# Designing a minibinder against a Spiroplasma RuvB domain protein

The target is the Holliday junction DNA helicase RuvB C-terminal domain-containing protein from Spiroplasma.

Target sequence: MQIYPLGLNSLQLAYLALFNNVNLDKSLSIETICQLLNEERKNLEIHYEPWLIHCGCLTKTTKGRKITIIGKEYINNNIILFRK

Starting binder sequence: MSIERRIELLEFAADLMPSLERSAVETDDEESLRFILNLLSMLMRFVDRQDDESPEIRDLKRRARERYDTVEREIREKLREIRAQQ

The two are predicted to dock like this:
Amino acid sequence: MQIYPLGLNSLQLAYLALFNNVNLDKSLSIETICQLLNEERKNLEIHYEPWLIHCGCLTKTTKGRKITIIGKEYINNNIILFRK
Amino acid sequence: MSIERRIELLEFAADLMPSLERSAVETDDEESLRFILNLLSMLMRFVDRQDDESPEIRDLKRRARERYDTVEREIREKLREIRAQQ
């Protein structure tokens, strides 16, 4: 099992990485995220999203979910995805 | 889910692959490269799950597969080079 700083697992990193080519103001719907990750909505909402929100990496909007600047920085500090 | 929505999701997944390729070119970090491979695999599994309902969907799936095959091969070659230097 791969554990990253702040206790994130690989699925939580994949979740955040979906925003790699999405600007900070754009939301992804929970249904989009479920489809891309092949995960049930309940599993994401109960087991993965709460810690991402608590760490400040993710925020919810009326249109879905957005990655924060903290989330993008976290990914680039551990996995280089959101580049220069 | 509508055909229009499915096409949007396929385009989103396919557009993420060249972005991940650019990230892979810029790093020599083995962990980052393995993560990118896993993410590409996940996206390709999503693409493969979509039924071939229209010529447009078939074309999107074919193009995504071609991008995936190219990027995956490049990353695996890069990983072999890193391992050979250890």

Every structure and outcome here is a computed prediction, and none comes from measurement.

1. What happens when the binder takes Glu26→Lys + Leu43→Phe? The design underperforms the starting binder in silico by a wide margin, and no reliable complex is predicted. Glu26, on the binder's first helix, forms a salt bridge with target Arg83, so lysine would put two positive charges together. Leu43, on the second helix, only grazes target Leu18 and Leu36, and a ring might not fit there. Either mutation could be responsible.

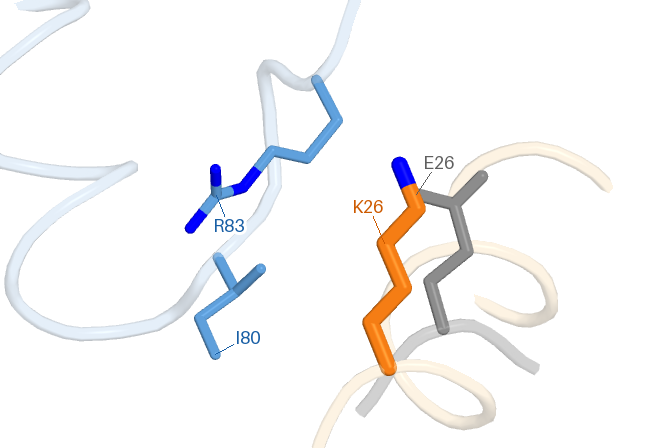
Glu26→Lys near target Ile80 and Arg83, with the old side chain gray, the new one orange and target residues blue. Here and below, any dashes link polar atoms that lie close in one sampled model; a bond that most other predictions lack is treated as absent in the text.

2. How does Glu26→Pro + Glu31→Asp compare? It ties with the starting binder in silico. Proline gives up the salt bridge to target Arg83, and the shorter Asp31 loses the hydrogen bond to target Gln2. Binder Ser19 and Ser23 gain hydrogen bonds to target Asn20, which may compensate. Neither lost bond seems essential, so a missing salt bridge alone probably does not explain design 1.

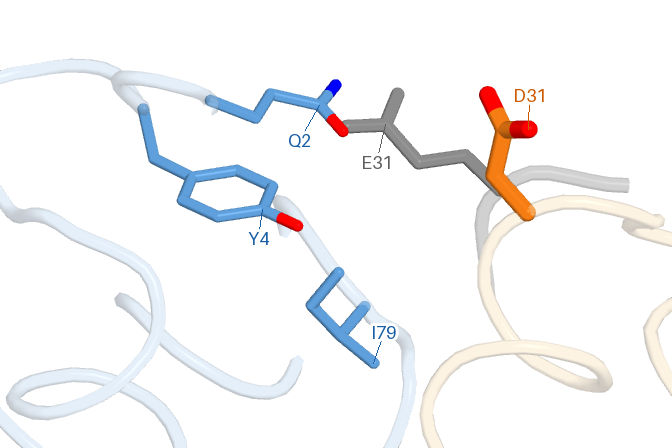
Glu31→Asp with target Gln2, Tyr4 and Ile79.

3. What comes of Ile36→Ser + Phe46→Tyr, both on the binder's second helix? The pair underperforms heavily in silico. Ile36 packs against target Leu81, which the small, polar serine hardly reaches. Tyr46 keeps the ring's contacts with target Gln35 and Leu36, but the binder loses its Arg83 salt bridge and a hydrogen bond to the target's Ile80 backbone. Lost hydrophobic packing is a plausible cause, though the added hydroxyl at 46 may contribute.

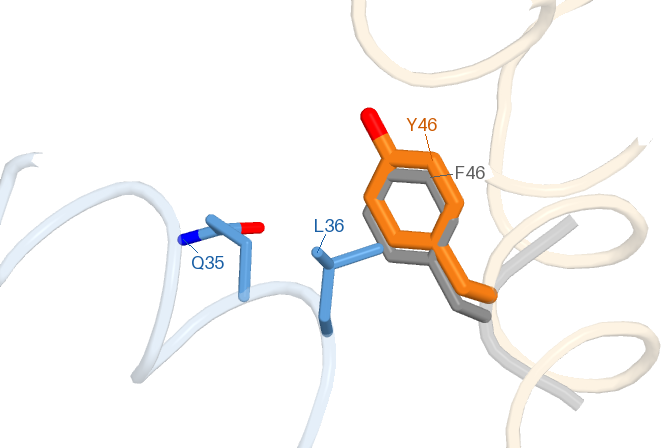
Phe46→Tyr beside target Gln35 and Leu36.

4. Does the interface accommodate Leu9→Tyr + Leu39→Tyr? This design greatly underperforms in silico and has no dependable binding pose. In the starting binder, Leu9 lies against target Thr32 and Gln35, and Leu39 against target Ala14. Tyrosine brings both bulk and a hydroxyl that needs water or a partner, and one or both sites may be unable to take it. The starting binder remains the running best.

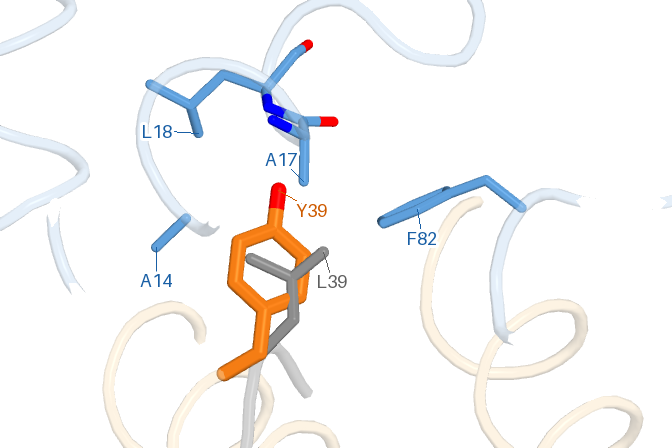
Leu39→Tyr with target Ala14, Ala17, Leu18 and Phe82.

5. What about Leu39→Phe + Pro55→Ala? It outperforms the starting binder in silico and becomes the running best, so both mutations carry forward. Where leucine packs only against target Ala14, Phe39 covers Ala14, Ala17 and Leu18. Alanines leave room on a helix surface, and a nonpolar ring could fill it well. Ala55, on the binder's third helix, has no lasting target contact but might steady the fold, so the credit cannot be divided.

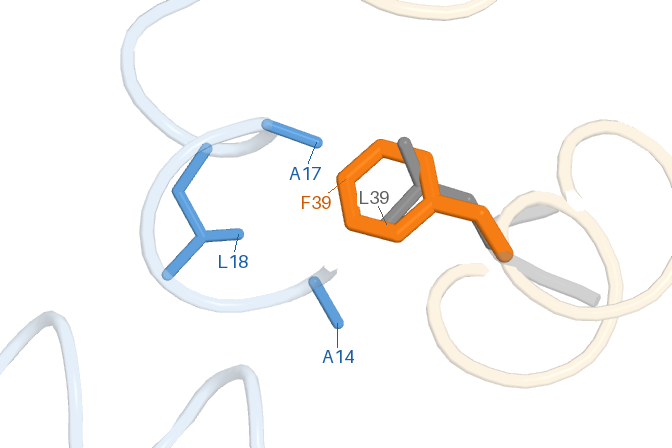
Leu39→Phe against target Ala14, Ala17 and Leu18.

6. Where does Ala14→Ile + Asp29→Ser leave the binder? In silico it is level with the running best and is not kept. Binder position 14 has no stable target contact with either side chain. Ser29, in the loop between the first two helices, just brushes target Ile80, and binder Ser23 regains a hydrogen bond to the target's Leu81 backbone. Both mutated sites are peripheral, which may explain the tolerance.

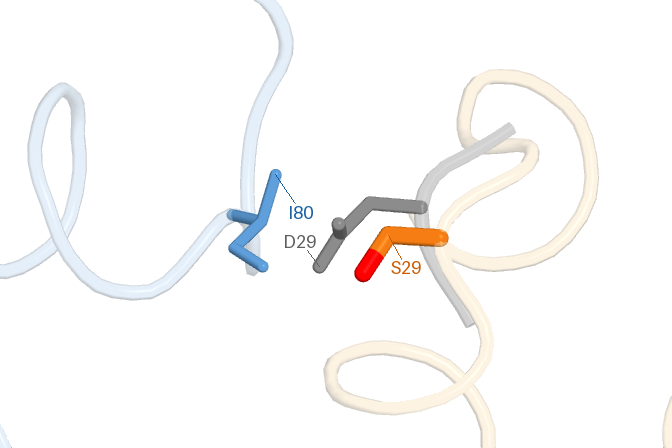
Asp29→Ser near target Ile80.

7. How does the running best respond to Leu9→Lys + Phe39→Leu? The result underperforms sharply in silico. Lys9 still touches target Thr32, and adds a salt bridge to target Glu31 and a hydrogen bond to target Gln35. However, Leu39 retreats to target Ala14 alone, and binder Arg5 loses its hydrogen bond to Thr32. New polar bonds must repay the cost of shedding water, and these apparently do not make up for the lost packing.

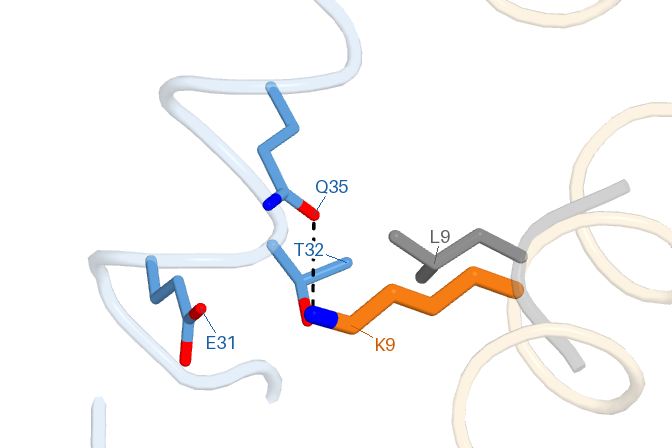
Leu9→Lys with target Glu31, Thr32 and Gln35.

8. What follows from Phe35→Val + Phe46→Leu? The design underperforms severely in silico, with no trustworthy placement on the target. Binder Phe35 spreads over target Leu13, Ala14 and Ala17, while Phe46 rests on target Gln35 and Leu36. Both replacements are hydrophobic but smaller, and valine also suits helices less well. Size and shape seem to matter at one site or both.

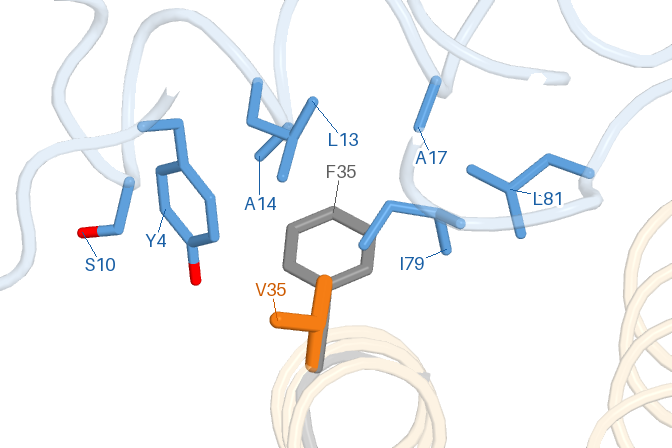
Phe35→Val, overlaid on the earlier design's pose, with target Tyr4, Ser10, Leu13, Ala14, Ala17, Ile79 and Leu81.

9. And Phe39→Leu + Phe46→Ala? This design underperforms the running best in silico. Leu39 only skims target Ala14 and Ala17, and Ala46 keeps target Leu36 but loses Gln35. Binder Leu9 and Met42 now also pack against Leu36, perhaps softening the loss. Design 7 shares Leu39 and falls further, which suggests that lysine at 9 costs more than alanine at 46.

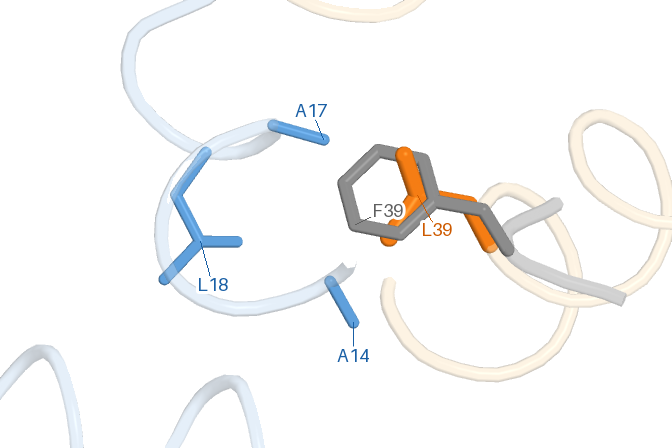
Phe39→Leu with target Ala14, Ala17 and Leu18.

10. What is the effect of Leu16→Tyr + Phe39→Tyr? In silico it underperforms by a long way, and no convincing complex emerges. Binder Leu16 sits against target Asn21, where a larger ring might crowd the loop. At 39 the only addition is a hydroxyl, which would find no side-chain partner among target Ala14, Ala17 and Leu18. Design 4 also carries Tyr39, casting suspicion on that hydroxyl without isolating it.

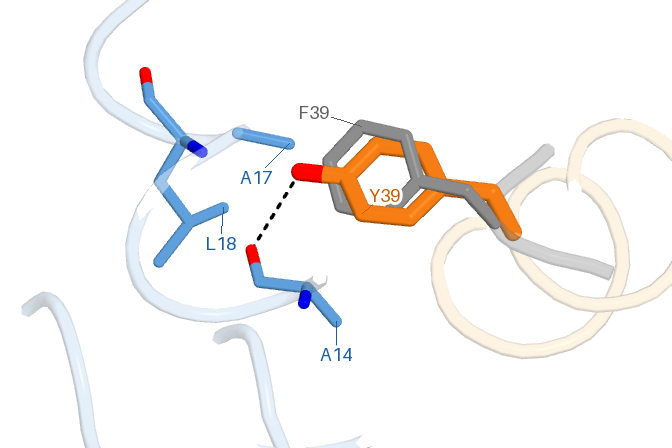
Phe39→Tyr beside target Ala14, Ala17 and Leu18.

11. How do Arg5→Lys + Ser19→Arg fare on the binder's first helix? Together they underperform markedly in silico. Lys5 keeps the positive charge but loses arginine's hydrogen bond to target Thr32. Arg19 leans on target Asn21 without the hydrogen bond that serine makes. These polar contacts may depend on the right reach and geometry, which charge alone cannot supply.

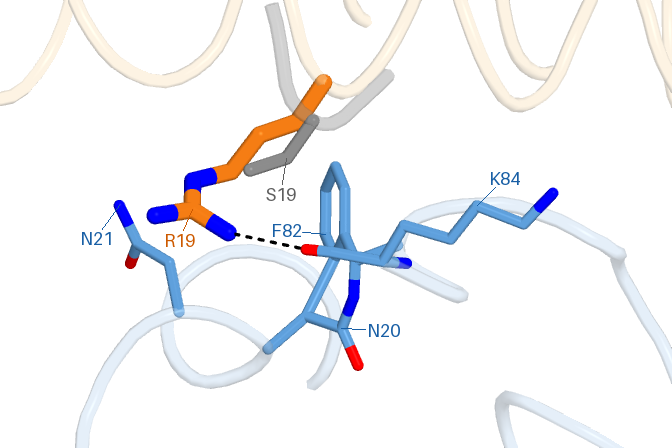
Ser19→Arg with target Asn20, Asn21, Phe82 and Lys84.

12. What does Leu9→Val + Asp15→Arg do? It underperforms drastically in silico, leaving the pose unresolved. Valine is shorter than leucine and branches next to the backbone, so it may reach target Thr32 and Gln35 poorly and weaken the helix. Binder Asp15 has a backbone hydrogen bond with target Asn21, which arginine could in principle keep, though its bulk and opposite charge might interfere.

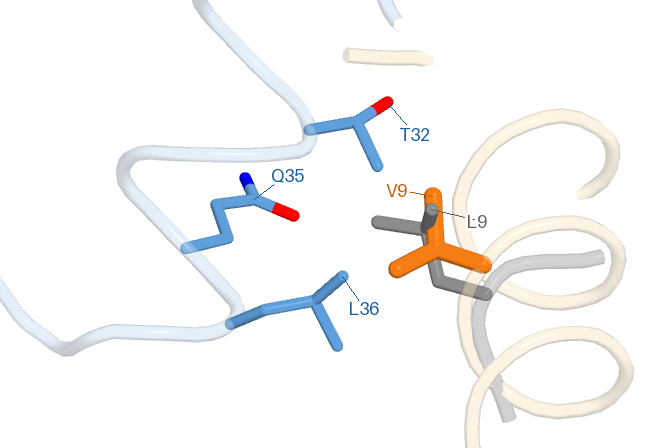
Leu9→Val near target Thr32, Gln35 and Leu36.

13. What changes with Asp15→Asn + Ser32→Leu? The design roughly matches the running best in silico and is set aside. Asn15 preserves the backbone hydrogen bond to target Asn21. Ser32 lightly touches target Asn78 and Ile79, whereas Leu32 packs against target Leu81. Binder Arg22 and Ser23 also gain contacts along this stretch, yet the additions bring no clear predicted benefit.

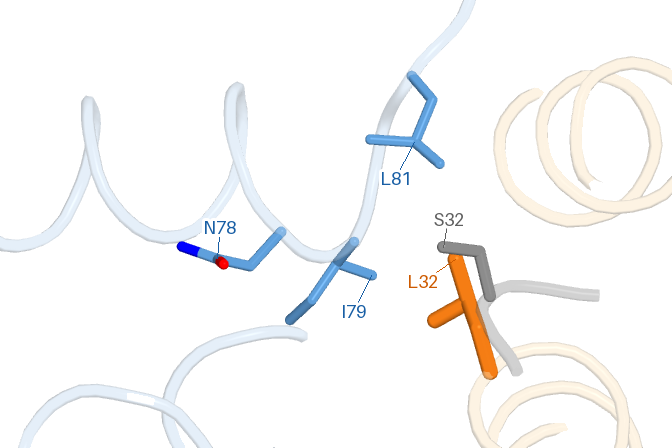
Ser32→Leu with target Asn78, Ile79 and Leu81.

14. How does Ser23→Gln + Phe35→Arg turn out? It substantially underperforms in silico. The longer Gln23 gains packing against target Ile80 and Leu81 and a hydrogen bond to the Leu81 backbone. Arg35, though, leaves target Leu13, Ala14 and Ala17 for target Tyr4 and the backbone of Asn78. A charged side chain is a poor match for that nonpolar patch, and leaving it uncovered probably outweighs the new bonds.

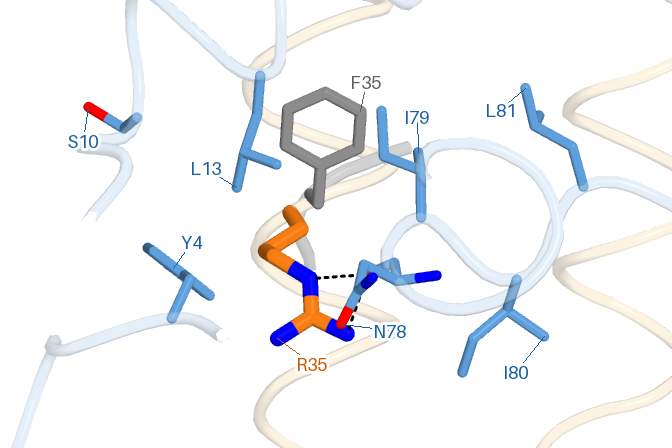
Phe35→Arg among target Tyr4, Ser10, Leu13, Asn78, Ile79, Ile80 and Leu81.

15. Does Asp15→Glu + Glu31→Gln make a difference? In silico it performs much like the running best, which stays in place. Glu15 keeps the backbone hydrogen bond to target Asn21, as Asn15 does, consistent with a contact that needs no particular side chain. Gln31 retains the packing against target Tyr4 and adds target Gln2. The binder seems not to need a negative charge at 31.

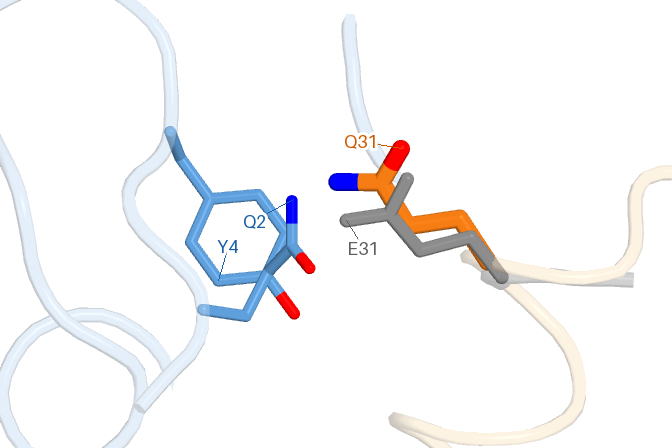
Glu31→Gln beside target Gln2 and Tyr4.

16. What results from Asp29→Ser + Glu31→Arg? The design outperforms the running best in silico and replaces it, carrying both mutations forward. The contacts do not explain why: position 29 has no persistent target contact before or after, and Arg31 packs against target Tyr4 as glutamate does. Arginine can lie favorably against an aromatic ring, and the shift toward positive charge may also matter. The tie in design 6, which includes Ser29, hints at a role for Arg31 but does not establish it.

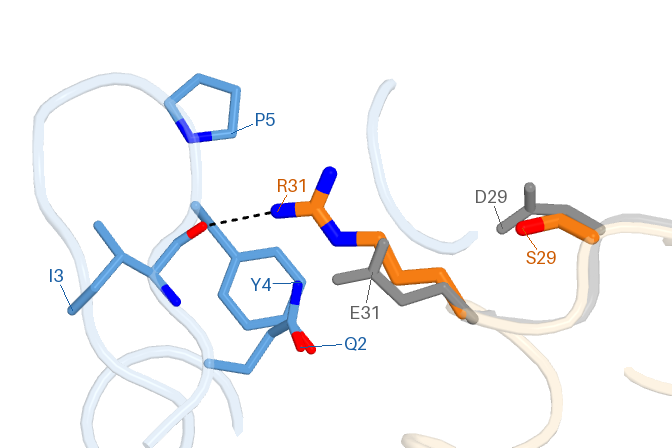
Glu31→Arg + Asp29→Ser with target Gln2, Ile3, Tyr4 and Pro5.

17. How does the binder do with Leu9→Ile + Phe35→Met? It underperforms the new running best in silico by a large margin. Ile9 keeps target Thr32 and Gln35 and adds Leu36. Met35 abandons target Leu13, Ala14, Ala17 and Ile79 for Tyr4, and binder Ser19 loses its hydrogen bond to target Asn21. A flexible chain may hold this patch less well than a flat ring, though isoleucine's branching could also cost something.

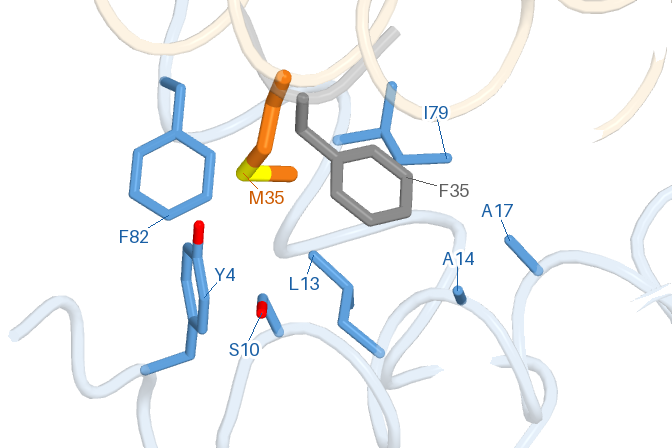
Phe35→Met with target Tyr4, Ser10, Leu13, Ala14, Ala17, Ile79 and Phe82.

18. What happens with Phe35→Glu + Phe39→Gln? This design underperforms badly in silico, and no credible pose is found. The two binder rings sit one helical turn apart and together cover target Leu13, Ala14, Ala17, Leu18 and Ile79. Charged and polar replacements would have to give up water against side chains that offer no hydrogen bonds, which likely explains the result.

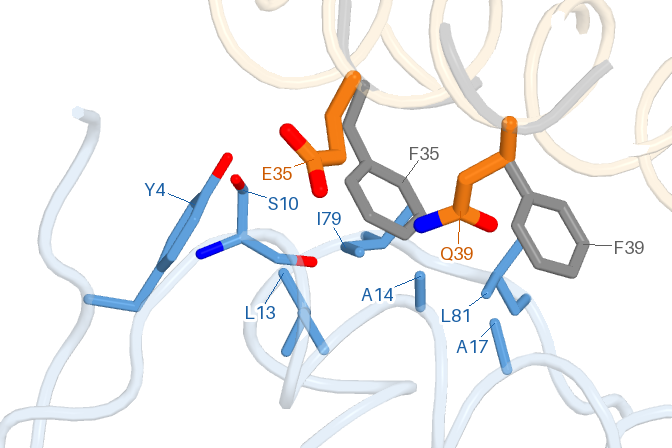
Phe35→Glu + Phe39→Gln, overlaid on the earlier design's pose, with target Tyr4, Ser10, Leu13, Ala14, Ala17, Ile79 and Leu81.

19. Where does Phe35→Met + Met42→Val land? It underperforms in silico, though less than design 17. Met35 keeps target Leu13 and Ile79 and adds Tyr4 and Asn78, but loses Ala14 and Ala17. Val42 holds target Leu37 and picks up Ala14, perhaps covering part of the gap. Binder Leu9 also loses target Thr32, and Ser19 its hydrogen bond to target Asn21.

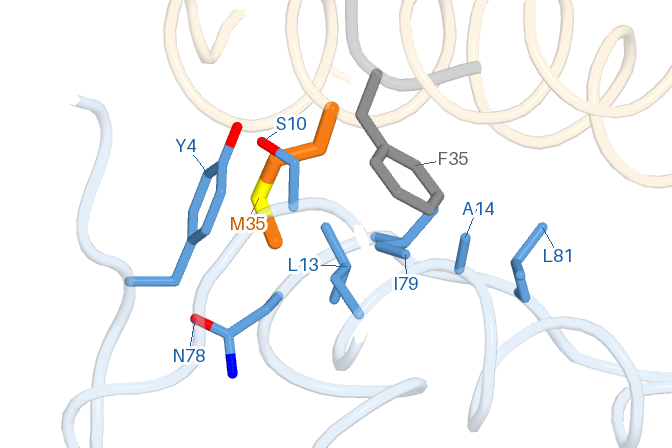
Phe35→Met with target Tyr4, Ser10, Leu13, Ala14, Asn78, Ile79 and Leu81.

The overall best is design 16, which carries Asp29→Ser + Glu31→Arg + Leu39→Phe + Pro55→Ala. It far outperforms the starting binder in silico, and its interface is predicted with confidence.

Final binder sequence: MSIERRIELLEFAADLMPSLERSAVETDSERSLRFILNFLSMLMRFVDRQDDESAEIRDLKRRARERYDTVEREIREKLREIRAQQ

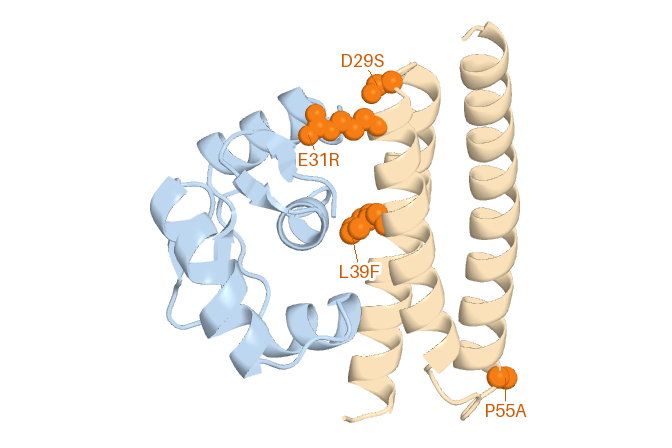
The whole final complex, with the target pale blue, the binder pale orange and side chains that differ from the start as orange spheres.

What, then, does this target want from a binder? Because every design pairs two mutations, the preferences at single positions are inferences. Above all, the predictions favor phenylalanines at binder positions 35 and 39, covering the nonpolar patch of target Leu13, Ala14, Ala17, Leu18 and Ile79. They also favor binder Leu9 and Phe46 against the target helix bearing Thr32, Gln35 and Leu36. Every design that replaces one of these residues underperforms in silico. Binder Phe12, Leu16 and Met42 extend the packing, although Phe12 is never varied.

Around that core, the predictions favor keeping binder Arg5 and Ser19 for their hydrogen bonds to target Thr32 and Asn21, with Arg31 beside target Tyr4 and serine at 29. Binder positions 15 and 32 show some tolerance, and the salt bridge from Glu26 to target Arg83 appears optional. The predictions disfavor smaller, polar or charged replacements for the central rings, tyrosine at 39, and possibly a positive charge facing Arg83. Extra polar contacts do not rescue any design that gives up the central packing.